Designing a minibinder against lysozyme

The target is lysozyme: MQQGYRYERTAPAGKAFAPGFAPELTPADMLSLGVFCGKYMTDCTAEFPASWFENAKLAGDRPDCSLNYFGVRASTPLRVWIEKGWIHPDDPRGWFQWYCRYYSGRRMPVEDRRQVARWRAFRRHAAQIVKNCNPGDPFCRPKQRQALLQWAYDSRIL

The starting binder is: SIDDLLDEAWHELEDNDNISEEESEELLILIQELDELDFVEEDEDIEEEIEETVERIRSIIERVNQ

In silico complex, binder last:
Amino acid sequence: MQQGYRYERTAPAGKAFAPGFAPELTPADMLSLGVFCGKYMTDCTAEFPASWFENAKLAGDRPDCSLNYFGVRASTPLRVWIEKGWIHPDDPRGWFQWYCRYYSGRRMPVEDRRQVARWRAFRRHAAQIVKNCNPGDPFCRPKQRQALLQWAYDSRIL
Amino acid sequence: SIDDLLDEAWHELEDNDNISEEESEELLILIQELDELDFVEEDEDIEEEIEETVERIRSIIERVNQ
Repeated sequence: MQQGYRYERTAPAGKAFAPGFAPELTPADMLSLGVFCGKYMTDCTAEFPASWFENAKLAGDRPDCSLNYFGVRASTPLRVWIEKGWIHPDDPRGWFQWYCRYYSGRRMPVEDRRQVARWRAFRRHAAQIVKNCNPGDPFCRPKQRQALLQWAYDSRIL
Repeated sequence: SIDDLLDEAWHELEDNDNISEEESEELLILIQELDELDFVEEDEDIEEEIEETVERIRSIIERVNQ
């Protein structure tokens, strides 16, 4: 959690999303399913509702990819995101941190458009699951399915 | 196409028993890089970066299938 960072919540939680932004999983859903090897949300329980963490799969001191719903690693390390300039300074932990804050009602019009565009671009990976797999088969492309979960697409049903 | 290349890259990540952990990490990075380039407004500089990323992905796929 970045020290001294504050933001207003100008929209109700889980509502008033930008046109075309339709995440299929809530932040609480993602935490309970298991995402990012349990790494990102271990120190932010004061920022978000306690109910999000009741069944959350969180790692200890080190990432634990056995906590992921599909049991596999499927994310680019945060250090690479930083090196590539993909990180916004207000969300130093990347897209999922942005999504948690957006879901909670924070609005940053320019940055939100960029992050929604990122989310929309990931839809191609859902289409590839549908093309290559029987619906709901967890053994078909589990790494790509895990990546989709980490972007709030419910790849379990594809 | 870009979609076809990404689909092939995921196939190698999922099903190639010869892919190393380092190669898997590199391929995941390149997939994300191509996704990042594809959602920005298109110009000539972006097209060159896309081609470079595509070439790097193809190189890894070729290498892991030797």

All structures and binding effects here are computed rather than measured, and they could be mistaken.

1. Is predicted binding lower or higher with lysine in place of Glu14, in the binder's first helix? Much lower. The glutamate rests against the target's Arg141, Pro142 and Lys143 and hydrogen-bonds to the backbone of Lys143 and Gln144. Lysine keeps no steady contact, probably because it cannot accept those bonds and brings a positive charge to an already positive patch. The starting design remains the incumbent, the best so far.

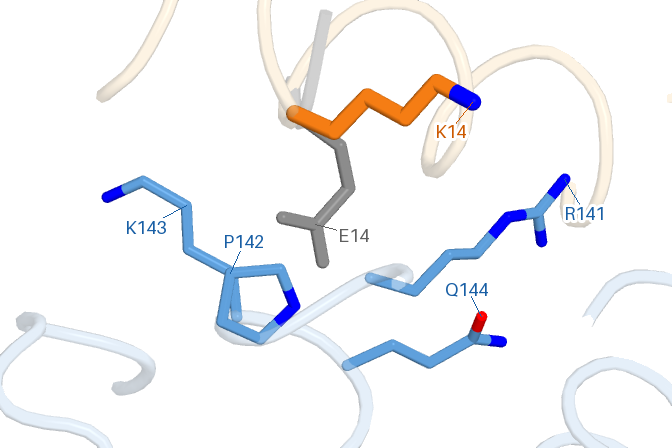
Lysine (orange) in place of the binder's Glu14 (gray), with the target's Arg141, Pro142, Lys143 and Gln144 (blue). Only one of the repeated predictions is pictured each time, with dashes for its possible hydrogen bonds; only those that persist from model to model count as bonds in the text.

2. Where does isoleucine in place of Glu33, in the binder's second helix, stand relative to the incumbent? Ahead, by prediction. Glutamate forms a salt bridge with the target's Lys84 and lies against Trp86. Isoleucine gives up the bridge and packs against both, while nearby binder residues gain contacts with the target's Thr76 and Pro77. A nonpolar side chain seems to suit the tryptophan ring and the lysine's hydrocarbon stem. Ile33 is carried forward.

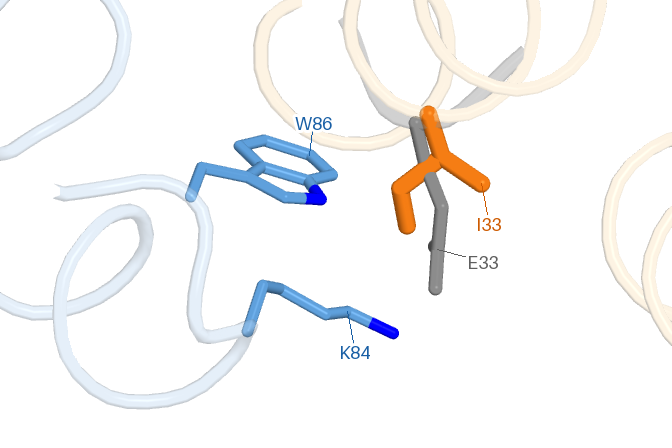
Isoleucine in place of Glu33, with the target's Lys84 and Trp86.

3. Is aspartate in place of Glu21, in the binder's second helix, an improvement or a regression? Neither; it is predicted to perform on par. The glutamate only grazes the target's Arg73, and the shorter aspartate has no lasting contact, so there seems little to lose here. Glu21 stays.

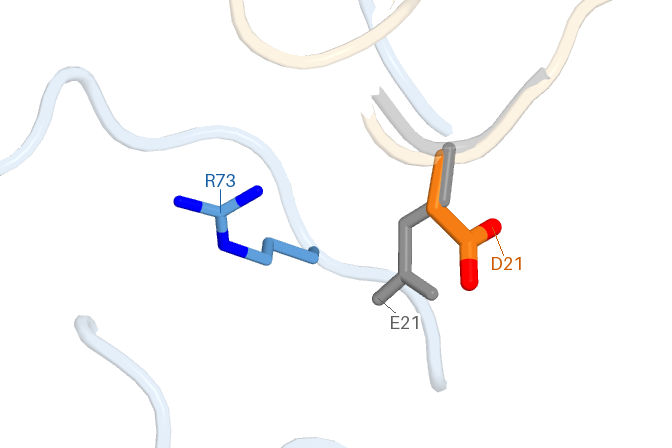
Aspartate in place of Glu21, with the target's Arg73.

4. Does modelled binding fall or rise with tyrosine in place of Trp10, in the binder's first helix? Neither; it is essentially the same. Tryptophan hydrogen-bonds to the target's His125 and packs against it, Lys143, Gln144 and Ala147. Tyrosine loses the hydrogen bond and the reach to Ala147 but keeps the rest, suggesting that a smaller aromatic ring can do the essential work. The incumbent keeps Trp10.

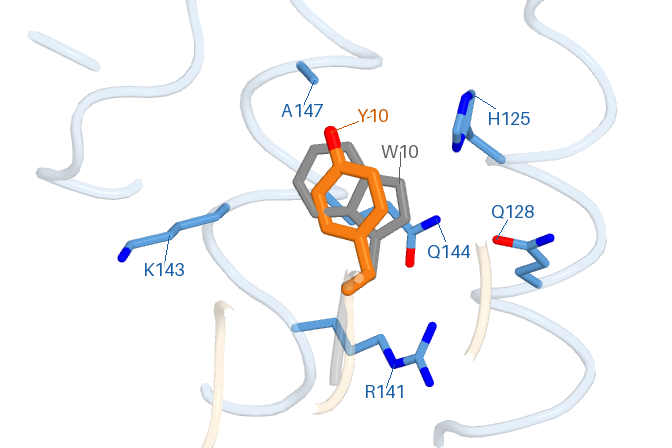
Tyrosine in place of Trp10, with target residues including His125, Lys143, Gln144 and Ala147.

5. How does serine in place of Asp3, near the start of the binder's first helix, compare with the incumbent? It is level in predicted binding. Aspartate makes a salt bridge with the target's Arg124 and a backbone hydrogen bond to Gln128. Serine keeps the backbone bond and trades the bridge for a further hydrogen bond to Gln128, so the charge appears dispensable. Asp3 is retained.

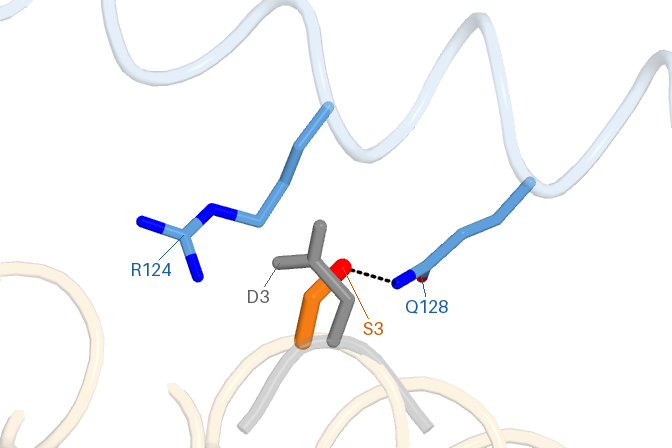
Serine in place of Asp3, with the target's Arg124 and Gln128.

6. Is aspartate in place of the binder's Ile33 a gain or a loss for binding? A predicted loss. Aspartate still touches the target's Lys84 and Trp86 and restores a salt bridge to Lys84, but several neighboring contacts with Thr76 and Pro77 disappear. Both acidic residues tried here trail isoleucine, which suggests that nonpolar packing is worth more at this spot than a charge pair. Ile33 stays.

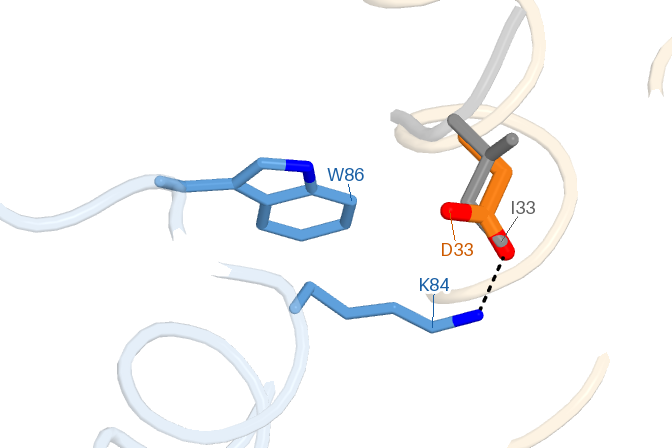
Aspartate in place of Ile33, with the target's Lys84 and Trp86.

7. Is binding expected to be lower or higher with leucine in place of Asp7, in the binder's first helix? Lower. Aspartate forms salt bridges with the target's Lys131 and Arg141, hydrogen-bonds to Asn132 and Arg141, and touches Gln128. Leucine merely leans on Gln128 and Asn132. Although similar in shape, it has neither charge nor polar atoms in its side chain, and the lost network probably explains the drop. Asp7 is kept.

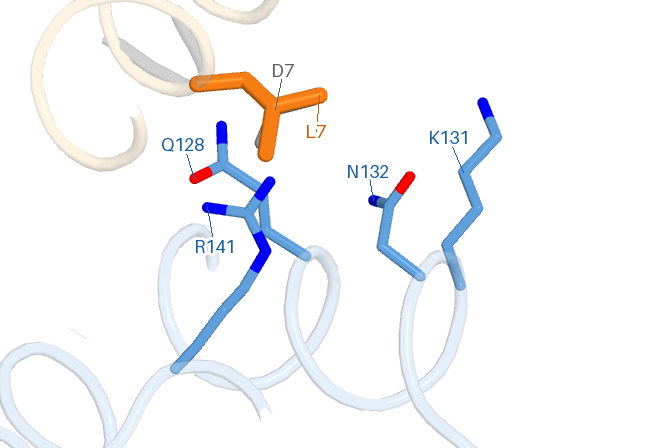
Leucine in place of Asp7, with the target's Gln128, Lys131, Asn132 and Arg141.

8. Where does leucine in place of Glu36, in the binder's second helix, rank against the incumbent? Alongside it, in the predictions. Glutamate packs against the target's Trp86 and Arg118 and forms a salt bridge with the arginine. Leucine keeps the packing and adds Trp81, but that bridge goes, as does one between the binder's Asp35 and the target's Arg124. Added nonpolar contact may offset the lost charge pairing. The incumbent is unchanged.

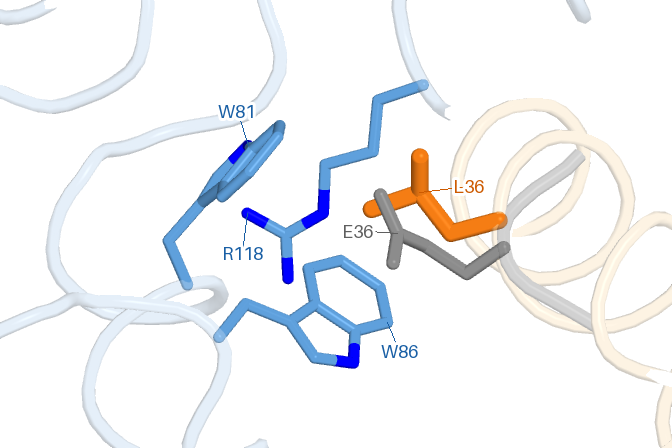
Leucine in place of Glu36, with the target's Trp81, Trp86 and Arg118.

9. Does phenylalanine in place of Leu28, in the binder's second helix, improve binding or set it back? Neither; the computed result is on par. Leucine sits against the target's Ala74 and makes a backbone hydrogen bond to Thr76. Phenylalanine touches Ala74 and Ser75 but lacks that bond. This target loop seems to accommodate the larger ring without rewarding it, and Leu28 remains.

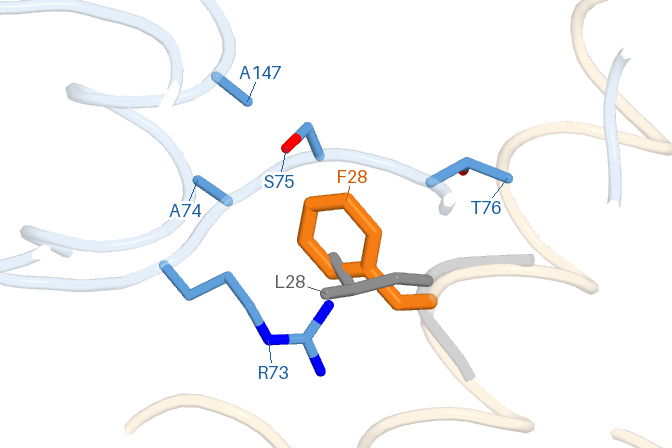
Phenylalanine in place of Leu28, with target residues including Ala74, Ser75 and Thr76.

10. Is predicted binding lower or higher with methionine in place of Val40, in the loop after the binder's second helix? Higher. Valine has no stable contact with the target, whereas methionine reaches Trp86. Its long, flexible, sulfur-containing side chain is well suited to lying against an aromatic ring. That is the likely source of the gain, though contacts elsewhere also shift. Met40 joins Ile33 in the new incumbent.

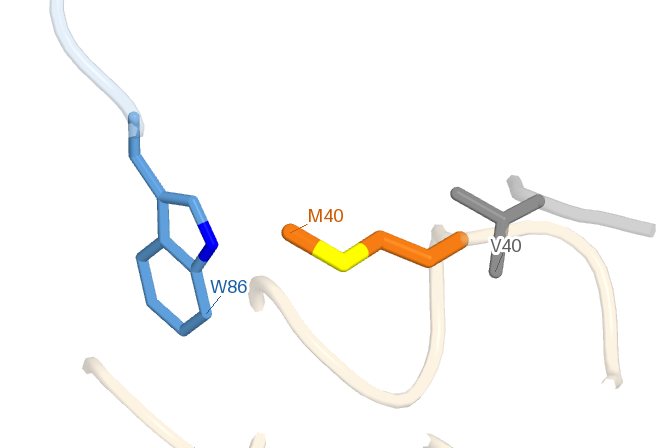
Methionine in place of Val40, with the target's Trp86.

11. Where does asparagine in place of Asp35, in the binder's second helix, stand relative to the incumbent? Behind, as modelled. Aspartate forms a salt bridge with the target's Arg124 and both packs against and hydrogen-bonds to His125. Asparagine keeps only the hydrogen bond, and the binder's Trp10 also loses its packing on His125. Since the two side chains are nearly the same size, the missing charge is the likely cause. Asp35 stays.

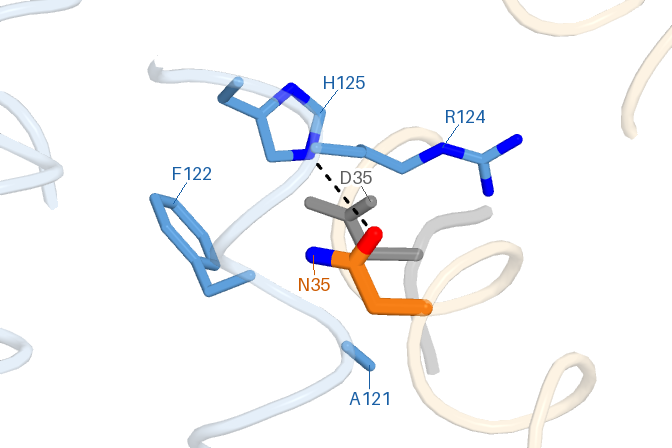
Asparagine in place of Asp35, with target residues including Arg124 and His125.

12. Is valine in place of Ile29, in the binder's second helix, an improvement or a regression? Neither; binding is expected to be about equal. Isoleucine touches the target's Thr76 and Pro77, while valine, a carbon shorter, touches only Thr76. The contact with the proline apparently contributes little. The incumbent keeps Ile29.

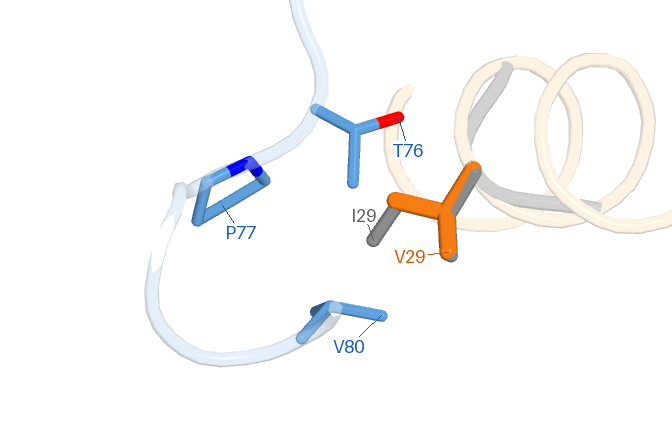
Valine in place of Ile29, with the target's Thr76, Pro77 and Val80.

13. Does computed binding fall or rise with arginine in place of the binder's Glu14? It falls. Arginine loses the glutamate's packing against the target's Arg141, Pro142 and Lys143, along with its hydrogen bonds to the backbone of Lys143 and Gln144. Like lysine, it finds no steady partner, strengthening the inference that this site favors a negative hydrogen-bond acceptor over a positive donor. Glu14 is retained.

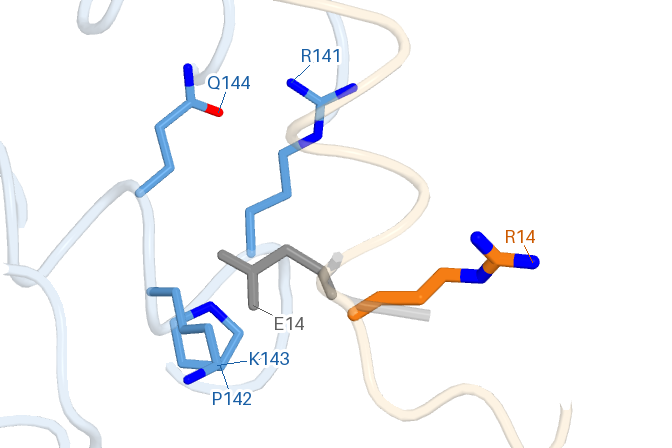
Arginine in place of Glu14, with the target's Arg141, Pro142, Lys143 and Gln144.

14. How does tyrosine in place of the binder's Asp3 rank against the incumbent? Level with it, by prediction. The salt bridge to the target's Arg124 gives way to packing against Arg124 and Gln128, while the binder's Leu6 loses touch with Arg124. The backbone hydrogen bond to Gln128 survives, as it does with serine. A bond that needs no particular side chain may help explain this position's tolerance. Asp3 remains.

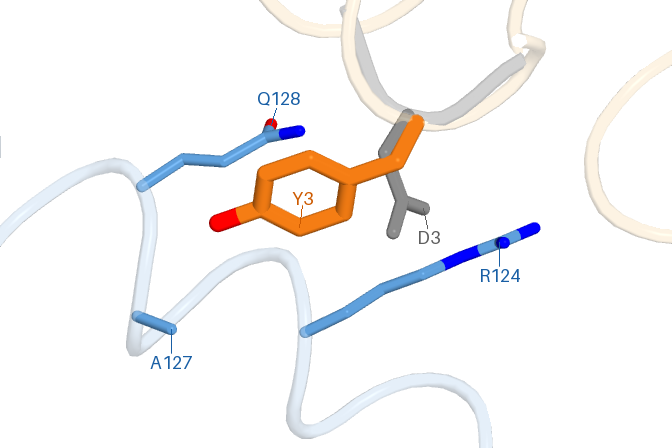
Tyrosine in place of Asp3, with the target's Arg124, Ala127 and Gln128.

15. Is valine in place of Leu37, in the binder's second helix, an advance or a setback? A predicted setback. Leucine packs against the target's Trp86, but valine makes no lasting contact, and the contacts of the binder's Ile29 and Gln32 rearrange. Valine is also nonpolar, but is probably too short to reach the ring. Leu37 stays.

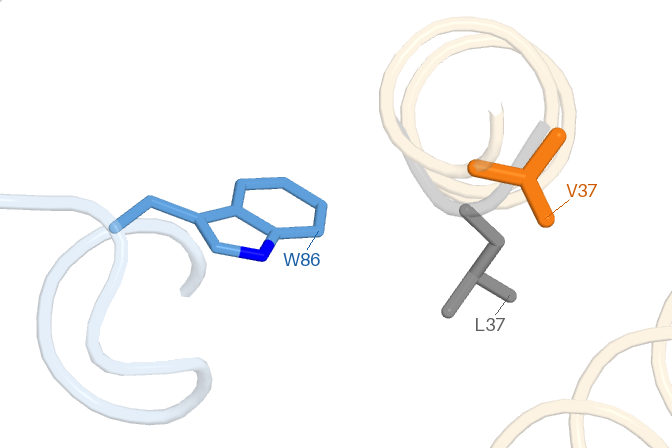
Valine in place of Leu37, with the target's Trp86.

16. Is modelled binding lower or higher with isoleucine in place of the binder's Met40? Lower. Methionine's contact with the target's Trp86 disappears, and isoleucine forms no steady one of its own. Like the original valine, it branches close to the backbone and is shorter than methionine, so reach and flexibility seem to matter beyond nonpolar character alone. Met40 is kept.

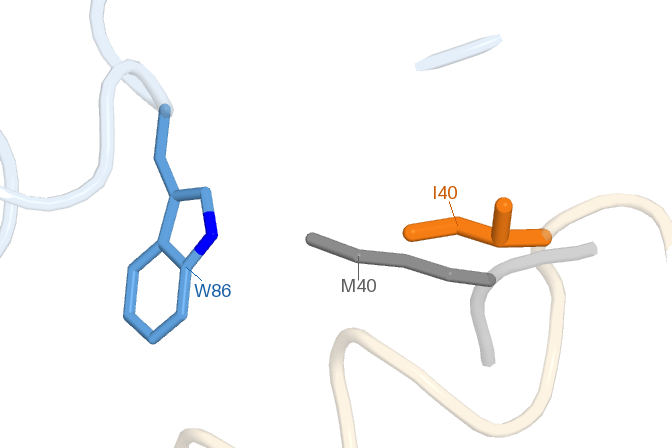
Isoleucine in place of Met40, with the target's Trp86.

17. Where does glutamine in place of the binder's Leu37 stand relative to the incumbent? Behind it in predicted binding. The packing against the target's Trp86 is lost, and the binder's Gln32 loses its hydrogen bonds to the backbone of the target's Ala74 and Thr76. Glutamine is long enough but has a polar tip. Taken with valine, it suggests that this position needs both length and a nonpolar surface. Leu37 remains.

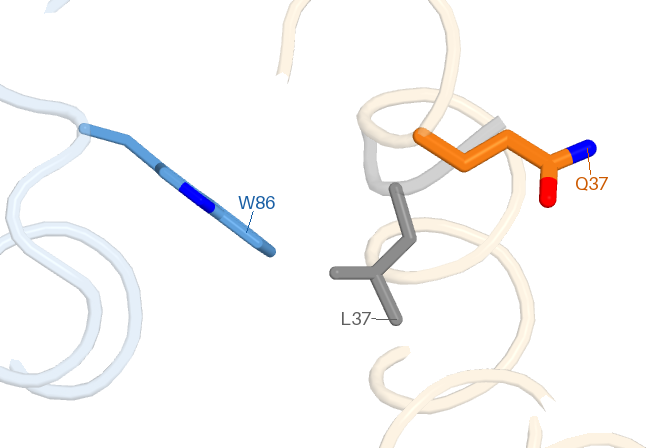
Glutamine in place of Leu37, with the target's Trp86.

The best design overall comes from step 10 and carries two substitutions, isoleucine in place of Glu33 and methionine in place of Val40. It is predicted to bind better than the starting design, and its interface is modelled with confidence.

Its sequence is: SIDDLLDEAWHELEDNDNISEEESEELLILIQILDELDFMEEDEDIEEEIEETVERIRSIIERVNQ

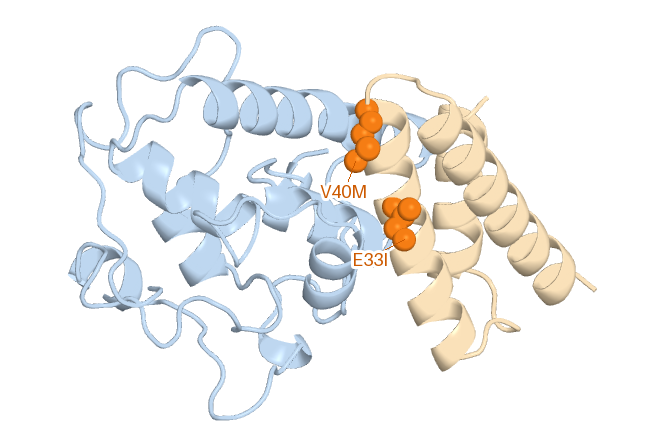
The whole final complex, with the target pale blue, the binder pale orange and the substituted side chains, Ile33 and Met40, as orange spheres.

What does this target want from a binder? The predictions favor acidic side chains facing its positive surface: the binder's Asp7 at the target's Lys131 and Arg141, Glu14 at the backbone of Lys143 and Gln144, and Asp35 at Arg124 and His125. Around the target's Trp86 they favor nonpolar side chains with enough reach, namely the binder's Ile33, Leu37 and Met40.

Other binder positions look more forgiving. Either tryptophan or tyrosine serves at position 10, against the target's His125 and Lys143, and the substitutions tried at 3, 21, 28, 29 and 36 leave predicted binding about the same.

The predictions argue most strongly against a positive charge at binder position 14. They also disfavor removing the charge at 7 or 35, placing an acid at 33, using a short or polar residue at 37, and putting valine or isoleucine at 40. A salt bridge is therefore worth judging by its surroundings: beside the target's Trp86, the models prefer nonpolar packing at position 33 even at the cost of one.